Q: The target is a putative nickel-responsive regulator from the Asgard group: MVLKRFGVSIPEDLLKDFDRQVEERGYVGRSEALRDAMRLYISQYDWESGKKQVTASLNIVYSHKPKVMADLIKVQHSSEAHVISTVHVHISKTHCLEVITLRGSKEAILKLANTISGITGIEYSRLFTFSLPDDNNVHTHSH

The starting minibinder is: RAILEVDNRGRNFPTWETMYRMDARAAEAGVIPDEFTVGGPIIVIEFDPDDRATVERVVREVLAE

Folding the sequences together gives this model.
């Protein structure tokens, strides 16, 4: 392991509080504690970057008009999200309920959902996103 | 009620888009099917039996696009 040194300027009160935590948590010294803090910070940004594939359900209600459907086609064509399945129900002569099941990055799914929500004629839009459960990390299933 | 299963394999559009095209074409012909379901390459259409001839024609016309 190759170690590098660098210096930082830190407000006195922040450093005092940090040193208290270093001692309470049983670190050998500041360097060990700081490396753990840096790993946590990096891990948070990797997770937030949205590289993980997710599954989502986009639920929309809209006016049954040719323009709305043409806009839906256009937006879905330009999306990087993958459309897994669709249930399209005529809930009246004038309105459709549609459930679009999606797979993709969190960023791609959110972009598609937000773009669809902005189409003139979309009257209701709700997105549910899910990560696939890991075998070693069981998530609580939501209602 | 009537049901028709449509196979979209080998066609020019993704199955979800073929579904939209069928719905729009049916509306032009004065028919509103109850439901479309897309799973893989298959579209399942549920509709009033009285509309069967129109729905079948719409399916044929859209698949030929």
């Amino acid at each position: 392991m190759v170690l590098k040194r660098f210096g930082v300027s830190i407000p006195e009160d922040l450093l005092k509080d940090f040193d208290r935590q270093v001692e309470e948590r049983g670190y050998v010294g500041r360097s060990e504690a700081l490396r753990d803090a840096m790993r946590l910070y990096i891990s948070q940004y990797d997770w937030e970057s949205g590289k993980k594939q997710v599954t989502a359900s986009l639920n929309i209600v809209y006016s049954h008009k040719p323009k709305v459907m043409a806009d839906l086609i256009k937006v879905q064509h330009s999306s990087e999200a993958h459309v897994i399945s669709t249930v399209h129900v005529h809930i009246s002569k004038t309105h459709c309920l549609e459930v679009i099941t999606l797979r993709g990055s969190k960023e791609a799914i959110l972009k598609l959902a937000n773009t669809i929500s902005g189409i003139t004629g979309i009257e209701y839009s709700r997105l549910f996103t899910f990560s696939l459960p890991d075998d070693n990390n069981v998530h609580t299933h939501s209602h | 009620r009537a049901i028709l299963e449509v196979d979209n394999r080998g066609r020019n559009f993704p199955t979800w888009e073929t579904m939209y095209r069928m719905d729009a074409r049916a509306a032009e012909a004065g028919v509103i099917p109850d439901e479309f379901t897309v799973g893989g390459p298959i579209i399942v259409i549920e509709f009033d039996p009285d509309d069967r001839a129109t729905v079948e024609r719409v399916v044929r016309e859209v698949l030929a696009e």

A: All structures and effects on binding here are a prediction model's estimates, not measurements.

Q: How does D23H+F36Q fare? Binder Asp23 hydrogen-bonds to target His64, His88 and His90, while binder Phe36 rests against His88 and pairs with its backbone.

A: Predicted affinity falls sharply, and the model cannot place the binder reliably. Disturbing the histidine contacts may be why, though either edit could be responsible.

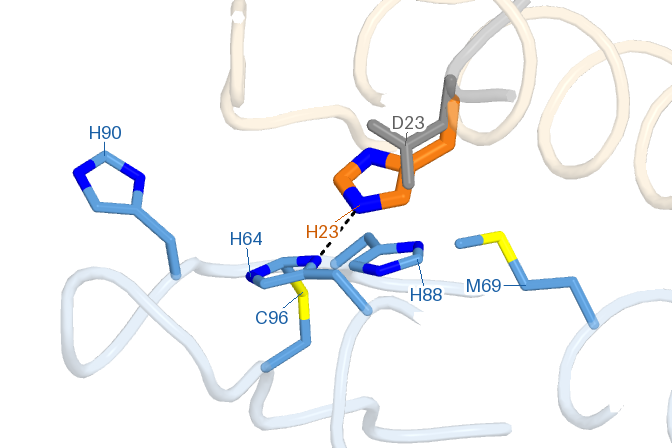
D23H is shown with the old side chain gray, the new one orange, and target residues including His64, His88 and His90 blue. The close-ups each come from a single predicted structure, whose polar contacts are dashed; the description keeps to bonds found in a majority of the models.

Q: What about M19H+Y20M? Binder Met19 touches target Thr86 and His88. Its neighbor Tyr20 lies against target Leu72 and Ile73 and hydrogen-bonds to Gln76 and Glu98.

A: This design scores far below the start, with no dependable binding arrangement. Methionine lacks tyrosine's ring and hydroxyl, which may matter, but its effect is mixed with that of M19H.

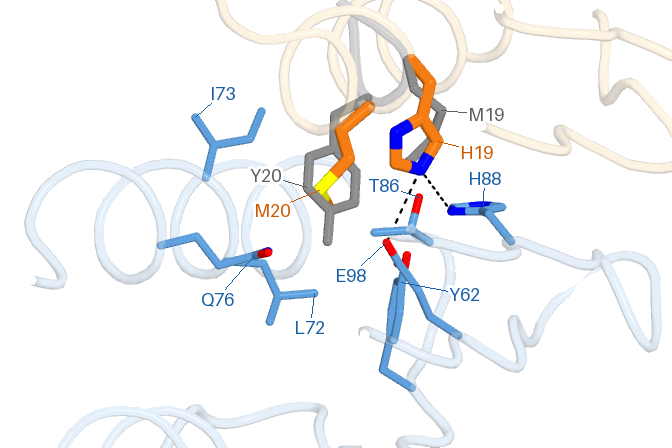
M19H+Y20M is shown with target Ile73, Gln76, Thr86, His88 and Glu98.

Q: And Y20R+F36V, replacing the rings that meet target Ile73 and His88?

A: It is far less likely to bind, by the model. No trustworthy complex emerges, so lost aromatic packing is only a guess at the cause. The start remains the parent.

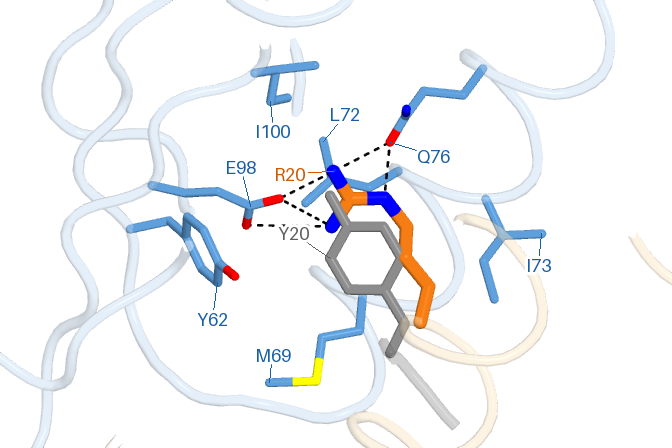
Y20R appears among target Leu72, Ile73, Gln76 and Glu98.

Q: In M22I+I32L, binder Met22 has no lasting target contact, and the loop residue Ile32 touches target His90 and Lys93. What happens?

A: The design comes out ahead in the prediction and becomes the parent. Leu32 keeps the same partners, and Ile22 stays out of the interface. Leucine's different branching might fit better, but the contacts do not explain the gain.

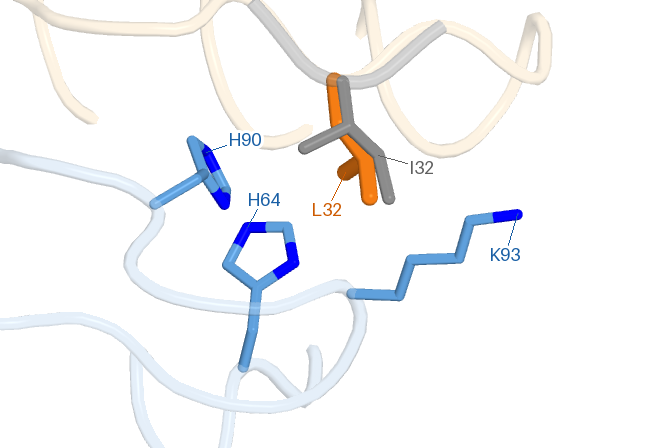
I32L is drawn beside target His64, His90 and Lys93.

Q: What does Y20T+F36H do? In this parent, binder Tyr20 also touches target Met69, and binder Phe36 still meets target His88.

A: Predicted affinity drops steeply. Thr20 retains only target Ile73, and His36 contacts target Val87 instead. Backbone pairing with target His88 and His90 disappears, suggesting that both the binder's helix and its pairing strand are unsettled.

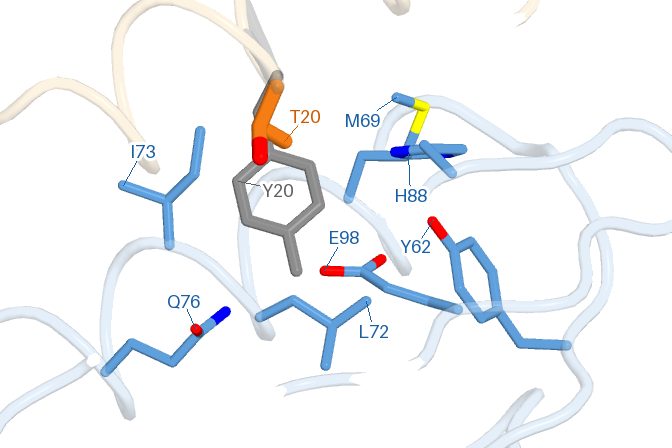
Y20T is shown with target Met69, Leu72, Ile73, Gln76 and Glu98.

Q: How about E35K+I43V? Binder Glu35 lies on that strand against target Val87 and Val89, while binder Ile43 has no regular target partner.

A: It is predicted to bind more tightly, and both edits carry forward. Lys35 touches only Val89, and binder Val38 gains a backbone hydrogen bond to target Ser85. The strand may sit better, though neither edit can be credited alone.

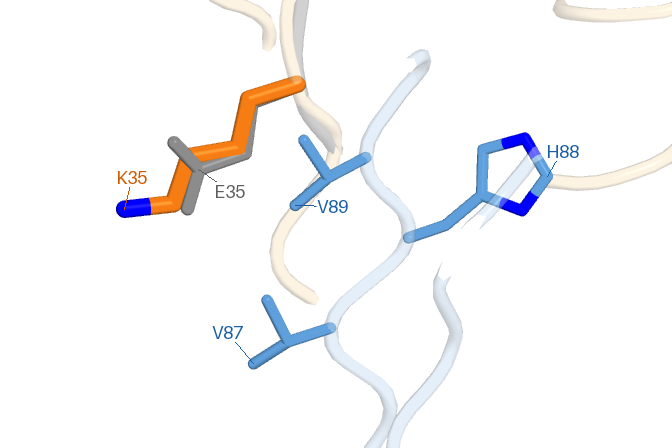
E35K appears alongside target Val87, His88 and Val89.

Q: What follows from E17H+L32Q? Binder Glu17 touches target Ile73 and hydrogen-bonds to His77, and binder Leu32 leans on target His90 and Lys93.

A: The design scores below the parent. His17 preserves the old contacts, while Gln32 hydrogen-bonds to His90 and the Lys93 backbone but stops packing against Lys93. New hydrogen bonds may not repay the cost of taking polar groups out of water.

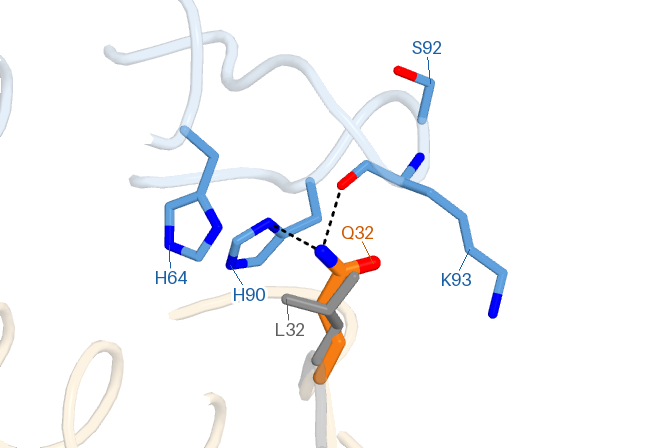
L32Q is drawn with target His90, Ser92 and Lys93.

Q: And Y20H+V38N? Binder Tyr20 bridges the target's helix and Glu98, while binder Val38 touches target Thr86 and bonds through its backbone to Ser85 and Thr86.

A: It is predicted to bind much more weakly. His20 keeps target Ile73 and the Glu98 bond but loses Met69, Leu72 and Gln76. Asn38 stays paired with Thr86 and adds a bond there, but loses Ser85. The smaller ring at 20 probably fills its site less well.

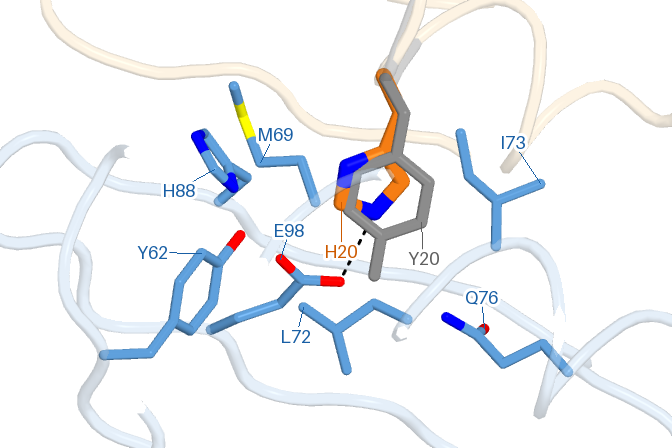
Y20H is shown among target Met69, Leu72, Ile73, Gln76 and Glu98.

Q: What about L4I+F36Y? Binder Leu4 is outside the interface, and Phe36 sits on target His88.

A: Predicted affinity is essentially unchanged, so the parent stays. Tyr36 keeps both the packing and the backbone bond, presumably because the ring is preserved. Ile4 finds no target partner.

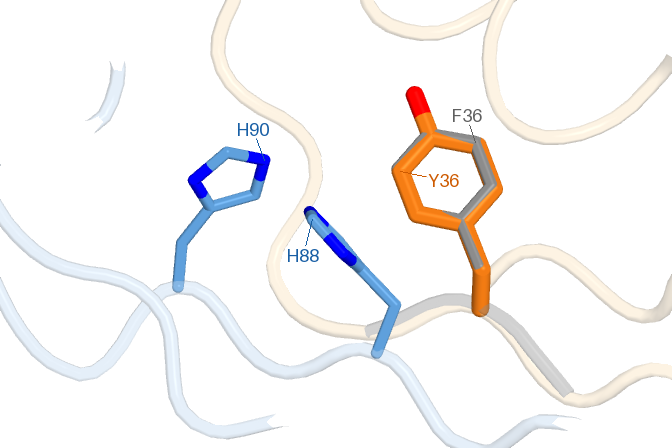
F36Y appears beside target His88 and His90.

Q: Suppose the edits are Y20R+F36Y, at the tyrosine bonded to target Gln76 and Glu98 and the ring on His88?

A: That comes out behind in the prediction. Arg20 forms a salt bridge with Glu98 and still bonds to Gln76, but loses target Met69. Since Tyr36 appears tolerated, arginine is the likely cause: charge pairing seems not to replace the ring's fit.

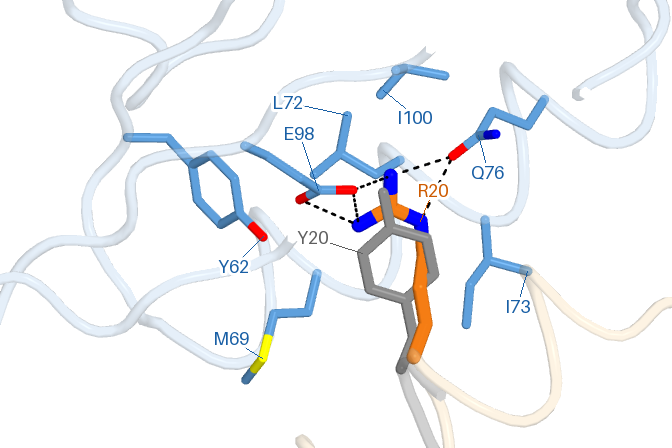
Y20R is drawn with target Met69, Ile73, Gln76 and Glu98.

Q: How does D7E+F36Y compare? Binder Asp7 makes no consistent target contact, and Phe36 again starts against target His88.

A: It scores about level with the parent and is not kept. Glu7 remains uninvolved and Tyr36 holds the His88 contacts, supporting the idea that either ring serves.

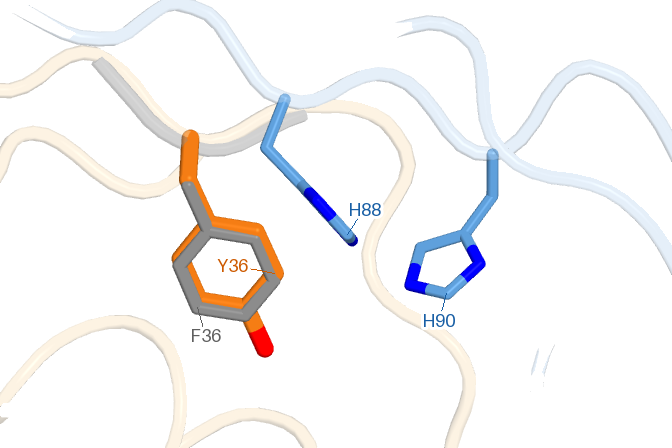
F36Y is shown with target His88 and His90.

Q: What of M19T+Y20H? These helix neighbors cover target Thr86 and His88, and the site around Ile73 and Glu98, respectively.

A: The model makes binding much less likely. Thr19 only grazes His88, and His20 keeps just Ile73 and Glu98. Shortening both side chains probably leaves the interface underfilled.

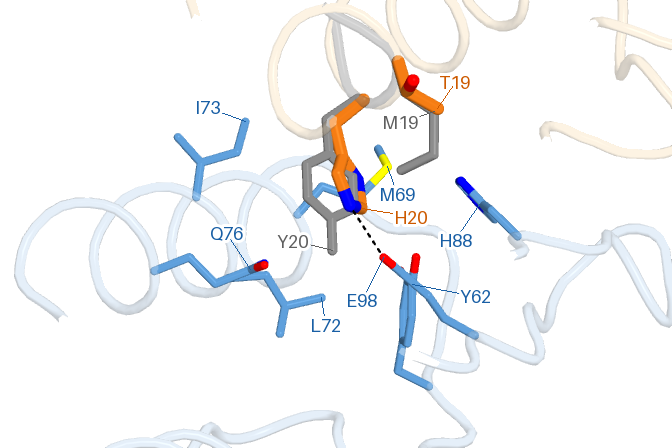
M19T+Y20H appears with target Ile73, Gln76, His88 and Glu98.

Q: And P41D+V59A? Neither Pro41, in a binder loop, nor Val59, in its second helix, keeps in contact with the target.

A: Predicted affinity rises, making this the parent. The new residues also stay clear of the target, so contacts offer no explanation. An effect on the binder's own fold is possible.

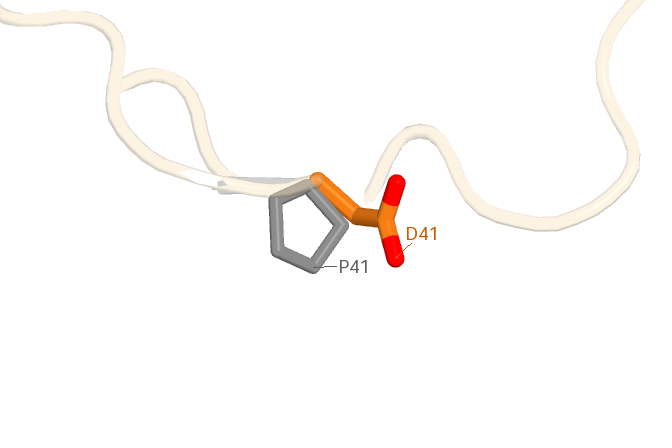
P41D is shown with no target residue near enough to draw.

Q: What happens with F36V+T37W? Binder Phe36 lies against target His88, while binder Thr37 only brushes target Thr86 and Val87.

A: The design falls far behind in the prediction. Val36 keeps the backbone bond to His88 but loses the packing. Trp37 reaches Val87, while binder Val38 stops packing against Thr86. Bulk next door apparently cannot replace the ring, and may itself disturb the strand.

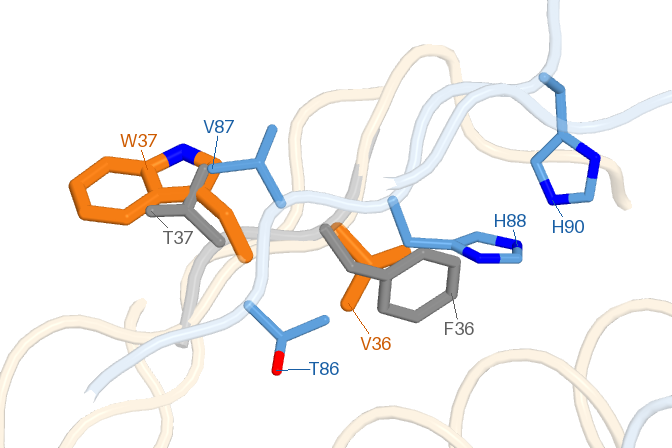
F36V+T37W is drawn with target Thr86, Val87, His88 and His90.

Q: How about D23L+D34V? Binder Asp23 bonds to target His64, His88 and His90, and binder Asp34 pairs with the His90 backbone.

A: It is predicted to bind far more weakly. Val34 keeps the pairing, while Leu23 touches target Met69 and His88 without the hydrogen bonds. The histidine cluster likely prefers a carboxylate, although D34V may contribute.

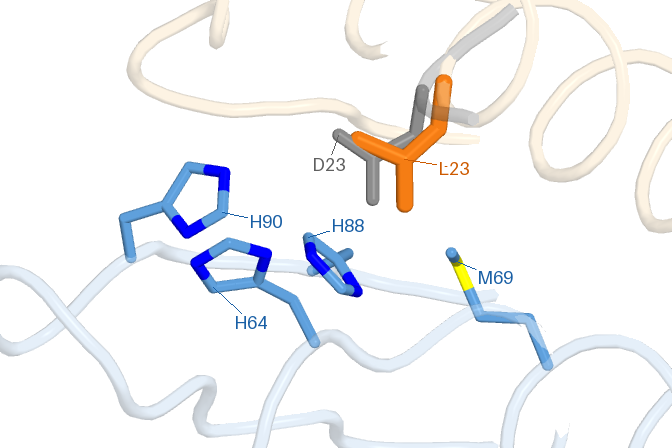
D23L appears among target His64, Met69, His88 and His90.

Q: And E17K+M19E? Binder Glu17 meets target Ile73 and His77, and binder Met19 covers target Thr86 and His88.

A: Predicted affinity falls. Lys17 loses His77. Glu19 hydrogen-bonds to His88, which loses its bond to binder Asp23, and Glu19 also sits near target Glu98. Charge repulsion and the lost bonds could both play a part.

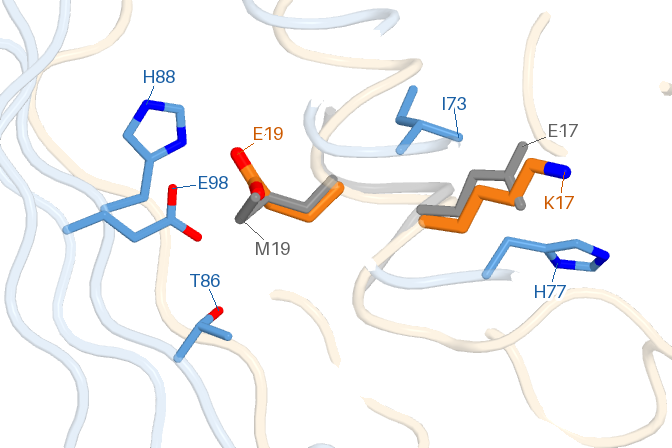
E17K+M19E is shown with target Ile73, His77, His88 and Glu98.

Q: Which design is best overall?

A: The one carrying M22I+I32L+E35K+P41D+I43V+V59A, which is predicted to bind far more tightly than the start: RAILEVDNRGRNFPTWETMYRIDARAAEAGVLPDKFTVGGDIVVIEFDPDDRATVERVAREVLAE

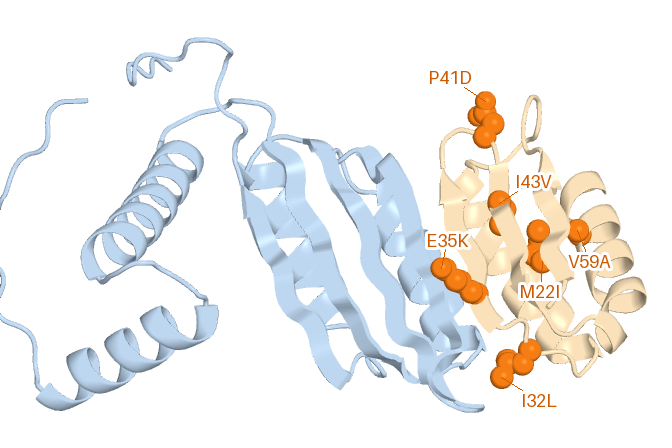
The whole final complex shows the target pale blue, the binder pale orange, and side chains that differ from the start as orange spheres.

Q: What does this target want from a binder?

A: The predictions favor a helix packed against the target, beside a strand whose positions 34, 36 and 38 pair with the backbone of target His90, His88 and Thr86.

On the binder's helix, they favor Tyr20, which combines packing on target Met69, Leu72 and Ile73 with hydrogen bonds to Gln76 and Glu98. They also favor Asp23 facing the histidine cluster, a long nonpolar Met19, and a hydrogen-bond partner for target His77 at position 17. Binder Trp16 touches target Ile73, Gln76, His77 and Val83, but is never varied.

Elsewhere on the binder, they favor phenylalanine or tyrosine at 36, with nonpolar Leu32 and Val38. They disfavor shrinking or removing the rings at 20 and 36, making 23 nonpolar, or placing an acid near target Glu98. Because the edits come in pairs, these preferences are inferences, but every predicted gain leaves the central side chains intact and changes only the rim or positions outside the interface.